Side-chain edits in a minibinder against a Streptomyces tetratricopeptide repeat protein

The binder covered a mostly helical surface of a Streptomyces tetratricopeptide repeat protein, where nonpolar side chains lay between charged patches and beside a loop. Structures and outcomes alike were computed rather than measured, so every effect on binding is a prediction.

Target sequence: MIHAKLGDLTAAEEHLHLALDIHGLDRKRTRAIVLADLGHVQLKRGNSETALATWREFLDCADGVQSVRINDGLTNIAARVTSMPDSRAAAELGERIAARA

Starting 75-residue minibinder: MSRSERDEMLEVMLDFLSEFIDKVIDSDSEAASRLMNEMKSMSSAALKALEAPSEDGLEEFKRAAERMRRVLKKN

In silico complex, binder last:
């Protein structure tokens, strides 16, 4: 399911890592939004375990934060982890998302 | 740079980052390529503005954001 060229995904992940540096730790909302996107790119690159770890960090950052973009991220991540039935880490993410709702 | 200006810059950056990532994920490589240099410029200017608050870094960011808006408008 890779629709973009490898170079585009590499550049996208590079920019997402730079965005994490820019937003800093005391900007929970913006950091969480970047982490959600980073996980999607990591998954598209085939790095599913890395993506799941990134999304765990997303959930930690998003705890207690109200945002439309964060809610959209939660919905998208929930859909993605449903398609990973053989992953214990994905099941744990799905349970955390469900408990948050 | 004021806290309000910093927050506004970061919000604009998130909006463009999301659009860039959408182009990459939707396999619109032509659009992603057109945005790539502007994303690099915008991220560099944002980092510069955050590390050493100055009007130069914010102005560079605003110029990069305007260029990205024009590129997106062609799509």
């Amino acid at each position: 399911m890779i629709h973009a060229k490898l170079g585009d995904l590499t550049a996208a992940e590079e920019h997402l890592h730079l965005a994490l540096d820019i937003h800093g730790l005391d900007r929970k909302r913006t950091r969480a939004i970047v982490l959600a996107d980073l996980g999607h790119v990591q998954l598209k690159r085939g790095n599913s375990e890395t993506a799941l770890a990134t999304w765990r960090e997303f959930l930690d950052c998003a705890d207690g934060v109200q945002s439309v973009r964060i809610n959209d991220g939660l919905t998208n991540i929930a859909a993605r982890v449903t398609s990973m039935p053989d992953s214990r880490a994905a099941a744990e993410l799905g349970e955390r998302i469900a408990a948050r709702a | 740079m004021s806290r309000s200006e910093r927050d506004e810059m970061l919000e604009v950056m998130l909006d463009f980052l999301s659009e860039f990532i959408d182009k990459v994920i939707d396999s619109d490589s032509e659009a992603a390529s057109r945005l790539m240099n502007e994303m690099k410029s915008m991220s560099s200017a944002a980092l510069k503005a955050l590390e050493a608050p100055s009007e130069d870094g914010l102005e560079e960011f605003k110029r990069a954001a305007e260029r990205m808006r024009r590129v997106l408008k062609k799509n």

Binder helices 1 and 2 lay across target A12, H15, L16, I22, I33 and V41. Each design was made from, and compared with, the best one so far, called the parent.

1. S18Y replaced a helix 1 serine that grazed target D37. The edit was predicted to diminish binding sharply. No reliable complex emerged; a tyrosine may be too large for this site.

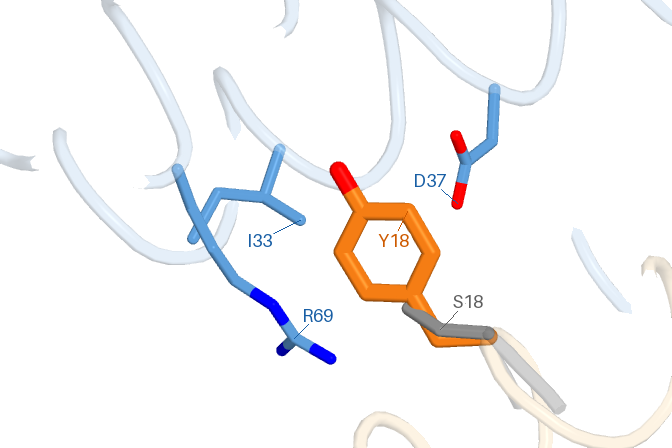
S18Y near target I33, D37 and R69, with the old side chain gray, the new one orange and target residues blue. These views use one predicted model apiece and draw its polar contacts as dashes; the description keeps to bonds found in a majority of the models.

2. S43L changed a helix 2 serine that lightly touched target H15 and L18. It was predicted to boost binding, and the design became the parent. Leucine packed against target H15, L18, A19 and I22, probably covering nonpolar surface that serine had left open.

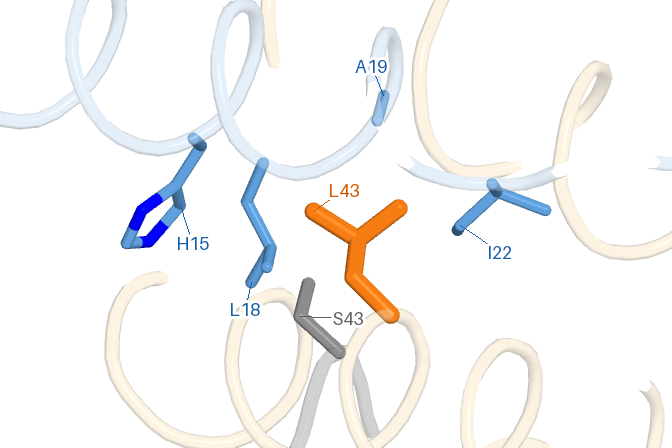
S43L beside target H15, L18, A19 and I22.

3. L10T/D15W/I21R/I25K altered helix 1, where L10 brushed target I22 and D15 formed a salt bridge with target R69. Binder I21 lay against target L16, D37 and V41, and I25 against target H40, V41 and K44. The design was a far poorer predicted binder, with no dependable pose. Burying new charges may have contributed, but no edit could be singled out.

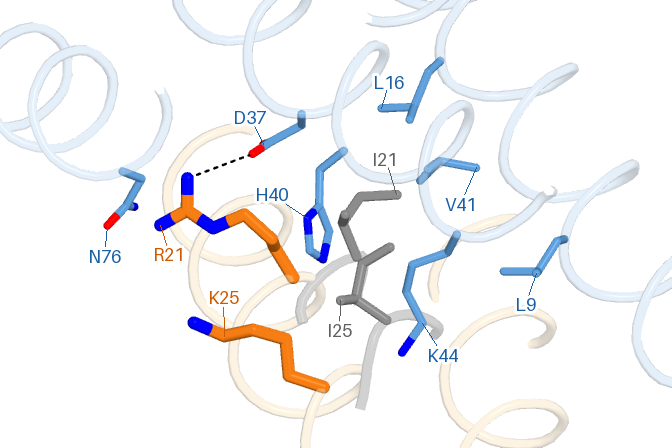
I21R and I25K among target L16, D37, H40, V41 and K44.

4. L14F replaced a helix 1 leucine resting on target T30 and I33. It was predicted to diminish binding. The ring met target T30 and V34, while distant binder S29 lost its hydrogen bond to target D8, suggesting that the added bulk shifted the binder.

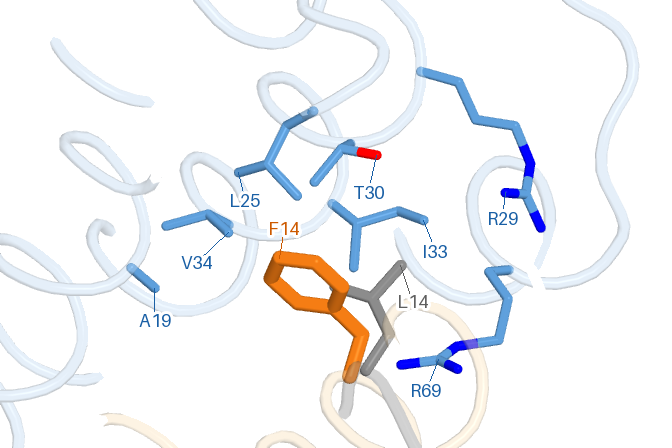
L14F with target T30, I33 and V34.

5. L14Y put tyrosine in place of the same leucine on target T30 and I33. This was predicted to be severely damaging. The ring contacted the same residues as phenylalanine, and the S29 hydrogen bond again vanished, as did binder E11's salt bridge to target R69. Burial of a hydroxyl may have added to the cost of bulk.

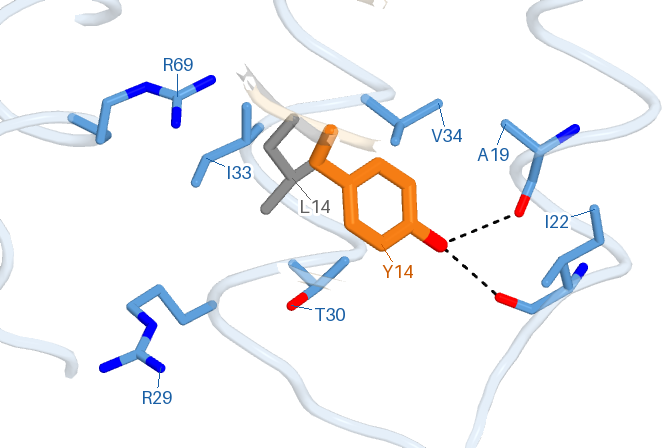
L14Y with target T30, I33, V34 and R69.

6. L17F enlarged a helix 1 leucine that contacted target L16. The result was a much poorer predicted binder. It could not be placed reliably, perhaps because the middle of the interface had no room for a rigid ring.

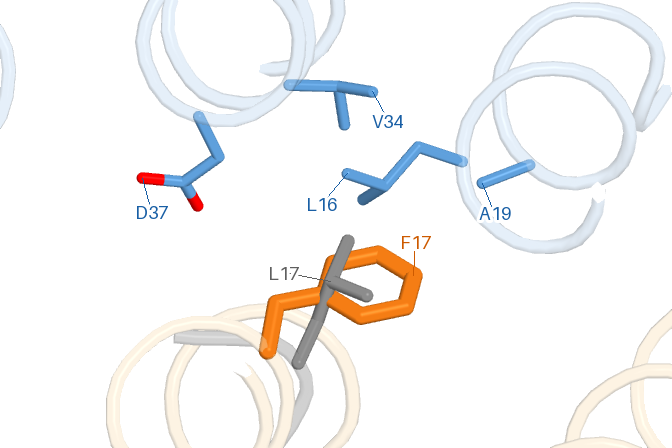
L17F near target L16, A19, V34 and D37.

7. D15W, alone this time, replaced the aspartate paired with target R69. It was predicted to diminish binding greatly and gave no trustworthy pose. Lost charge pairing, added bulk or both could be responsible, and this edit might have sufficed to impair design 3.

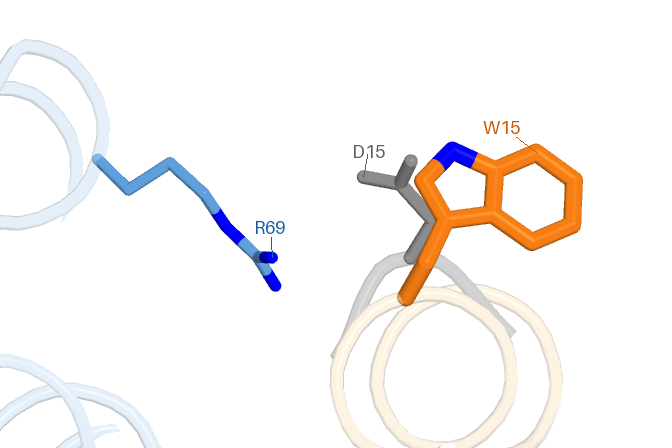
D15W beside target R69.

8. F20Y added a hydroxyl to the helix 1 ring lying on target A12 and H15. The edit was predicted to be advantageous and was carried forward. The ring kept both partners, so its contacts did not explain the gain, although binder I25 acquired a backbone hydrogen bond with target K44.

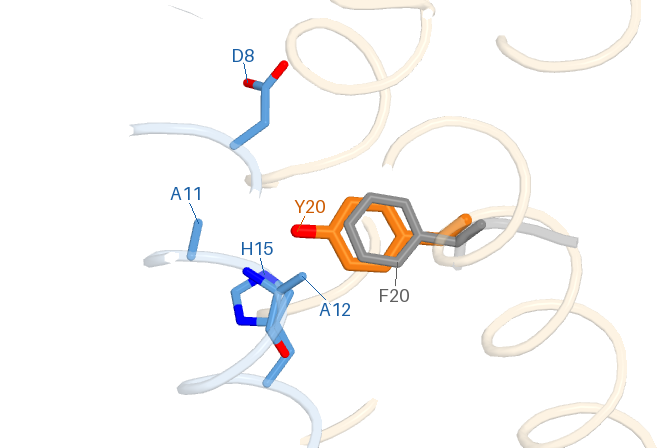
F20Y with target D8, A11, A12 and H15.

9. S18H/A46Y/L47A/L50Q changed the serine near target D37 and three helix 2 residues around target I22, which L47 packed against and A46 and L50 only skimmed. The design was a better predicted binder and became the parent. H18 hydrogen-bonded to target D37, and Y46 covered target I22 and L25. A47 still met target I22, while Q50 remained marginal. The new hydrogen bond and wider loop coverage plausibly helped, though neither was tested alone.

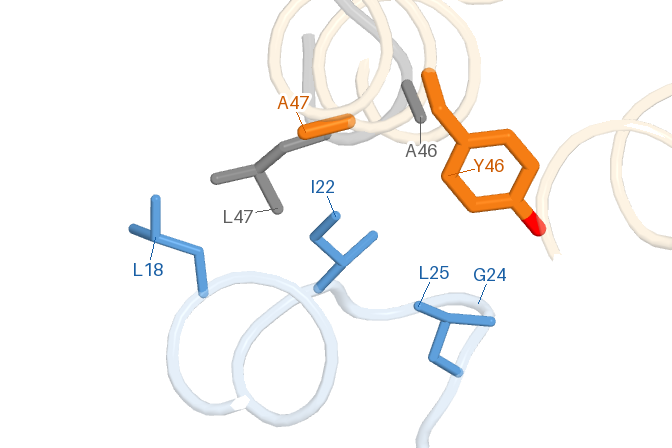
A46Y and L47A near target L18, I22, G24 and L25.

10. D26E lengthened a helix 1 residue that had no lasting target contact. It was predicted to be tolerated, with no clear gain, and the parent was kept. Glutamate also found no partner, consistent with a position outside the interface.

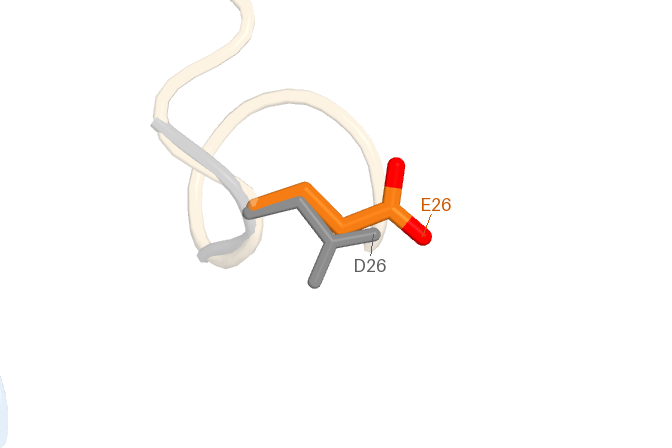
D26E, with no target residue close enough to draw.

11. Y20A/K40F/L43V/Y46R changed binder Y20, K40 and L43, which all touched target H15, and Y46, which lay on target I22 and L25. The set was predicted to be highly damaging. No convincing complex formed, possibly because the smaller residues at 20 and 43 removed packing, though the effects were not separable.

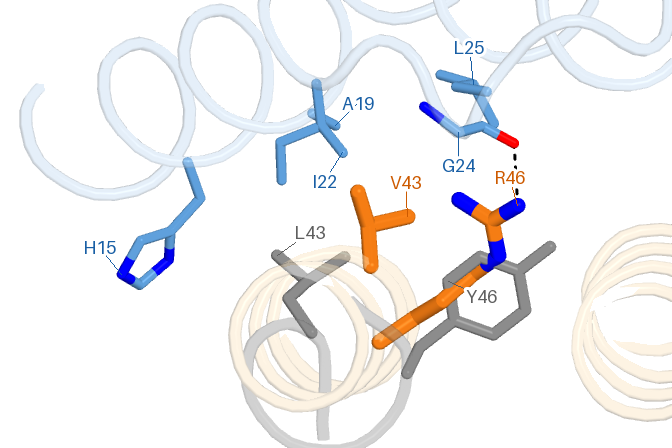
Y46R and L43V with target H15, A19, I22 and L25.

12. D15E/L43I/Y46V/Q50T altered the aspartate paired with target R69 and three helix 2 residues on or near target I22. Predicted binding was essentially unchanged, and the edits were not retained. E15 only grazed target R69, I43 met target H15, L18 and A19, and V46 and T50 both packed against target I22. New packing may have offset the lost salt bridges to target R69.

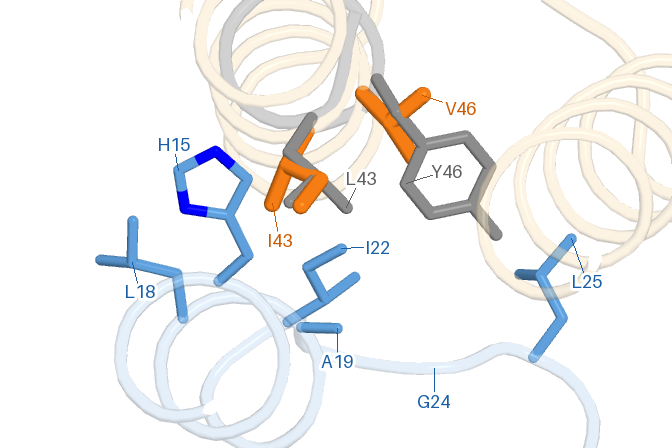
L43I and Y46V with target H15, L18, A19, I22 and L25.

13. R6F replaced a helix 1 arginine with no persistent target partner. It was predicted to be neutral, so the parent stood. The phenylalanine likewise made no stable contact, probably lying too far from the target to matter.

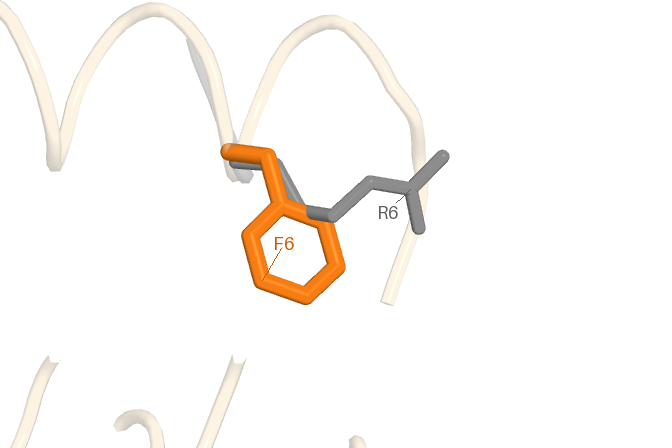
R6F, with no target residue within drawing range.

14. I21K/S27D/S29L/Y46F changed the isoleucine on target A12, L16, D37 and V41, the serines hydrogen-bonded to target K5 and D8, and the tyrosine on the target loop. The design was a far poorer predicted binder. K21 lost target A12 and L16, both serine hydrogen bonds disappeared, and F46 left the loop. A new salt bridge from D27 to target K44 apparently could not compensate.

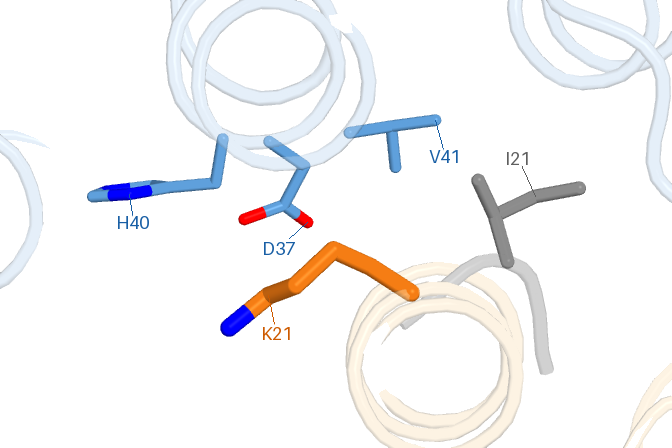
I21K near target D37, H40 and V41, with the old binder laid onto the new pose.

15. I25A shortened the helix 1 residue lying against target H40, V41 and K44. It was predicted to diminish binding sharply. Alanine made only glancing contacts, and neighboring binder V24 lost its packing with target L9 and A12. The isoleucine therefore seemed to seat this end of the helix.

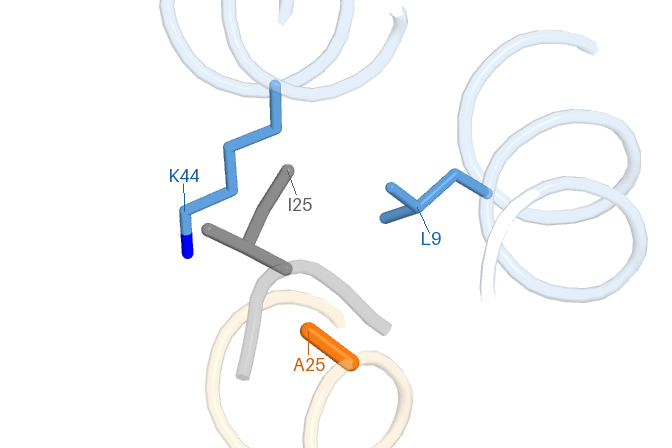
I25A near target L9 and K44, with the old binder laid onto the new pose.

16. E11D/I25A/Y46N/K62E combined the same truncation with edits to the glutamate bridging target R29 and R69, the tyrosine on target I22 and L25, and a helix 3 lysine without steady contacts. It was predicted to be severely damaging, and no reliable pose resulted. I25A could account for this by itself, leaving the other effects unknown.

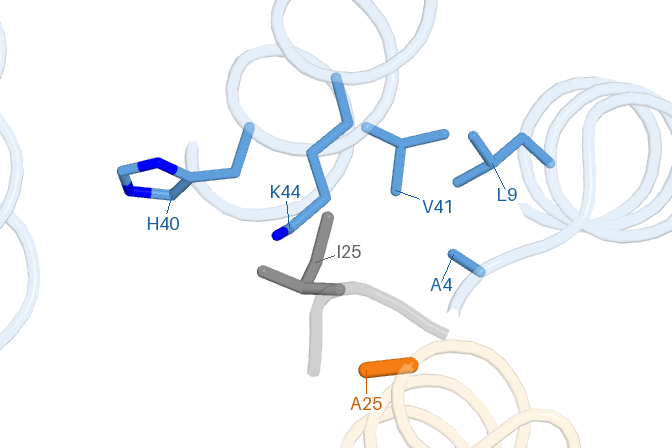
I25A among target A4, L9, H40, V41 and K44.

17. D15I/H18R/K40S/A47M replaced residues contacting target R69, D37, H15 and I22, respectively. The design was a poorer predicted binder. S40 hydrogen-bonded to target H15, and M47 stayed on target I22. R18 paired with target D37 but sat near the like charge of target R69, which lost its salt bridges to binder positions 11 and 15. Less favorable charge pairing was a likely cause, though no edit was isolated.

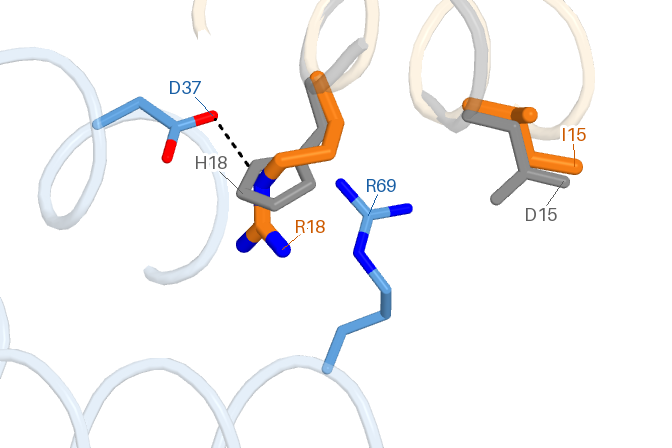
H18R and D15I beside target D37 and R69.

18. L43Q put a polar residue where leucine had covered target H15, A19 and I22. It was predicted to be damaging. Glutamine hydrogen-bonded to the side chain and backbone of target H15, but this apparently did not repay the lost nonpolar packing.

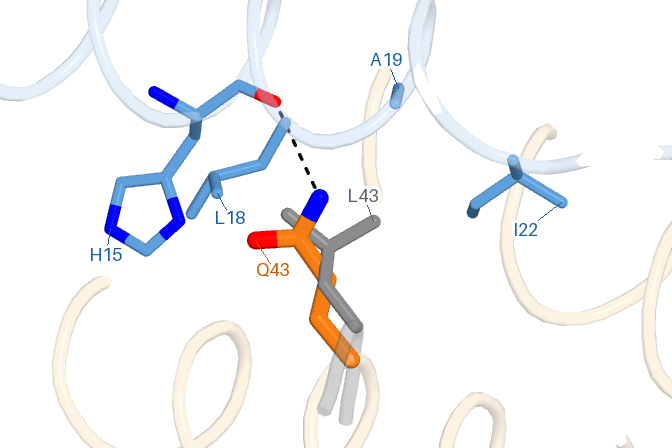
L43Q with target H15, L18, A19 and I22.

19. M13L/I25F/S27Q/L43S changed the methionine on target L25, the isoleucine on target H40, V41 and K44, the serine bonded to target K5, and the leucine on target H15, A19 and I22. The combination was predicted to diminish binding greatly and had no dependable pose. Reversing the favorable S43L edit probably contributed, and F25 may have crowded its site.

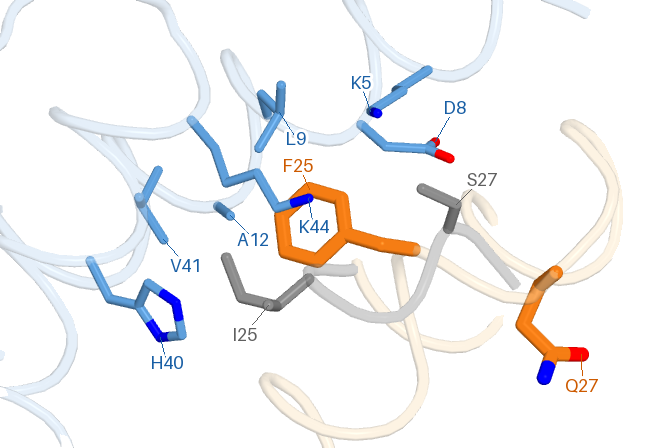
I25F and S27Q near target K5, H40, V41 and K44, with the variant laid onto the parent's pose.

Design 9 was the best overall and a far better predicted binder than the start, with a confidently modeled interface. It carried S18H/F20Y/S43L/A46Y/L47A/L50Q.

Final sequence: MSRSERDEMLEVMLDFLHEYIDKVIDSDSEAASRLMNEMKSMLSAYAKAQEAPSEDGLEEFKRAAERMRRVLKKN

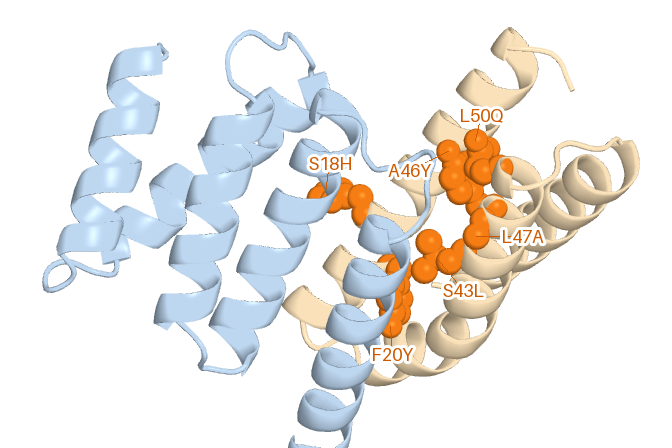
The final complex, with the target pale blue, the binder pale orange and side chains that differ from the start as orange spheres.

For this target, the predictions favored a closely fitted aliphatic face on binder helix 1, with leucines at 14 and 17 and isoleucines at 21 and 25 covering target L16, I33 and V41. Tyrosine was preferred to phenylalanine at binder position 20. On helix 2, leucine at 43 outperformed serine and glutamine against target H15, A19 and I22. Binder Y46 on the target loop and H18 beside target D37 were favored as part of a combined change.

Around this core, the favored design kept acidic binder E11 and D15 facing target R29 and R69, and binder S27 and S29 hydrogen-bonded to target K5 and D8. The predictions argued against aromatic rings at binder positions 14 and 17, tryptophan at 15, tyrosine at 18 and alanine at 25. Positive charges at 21 and 25 also appeared unfavorable, although they were tested only alongside other edits.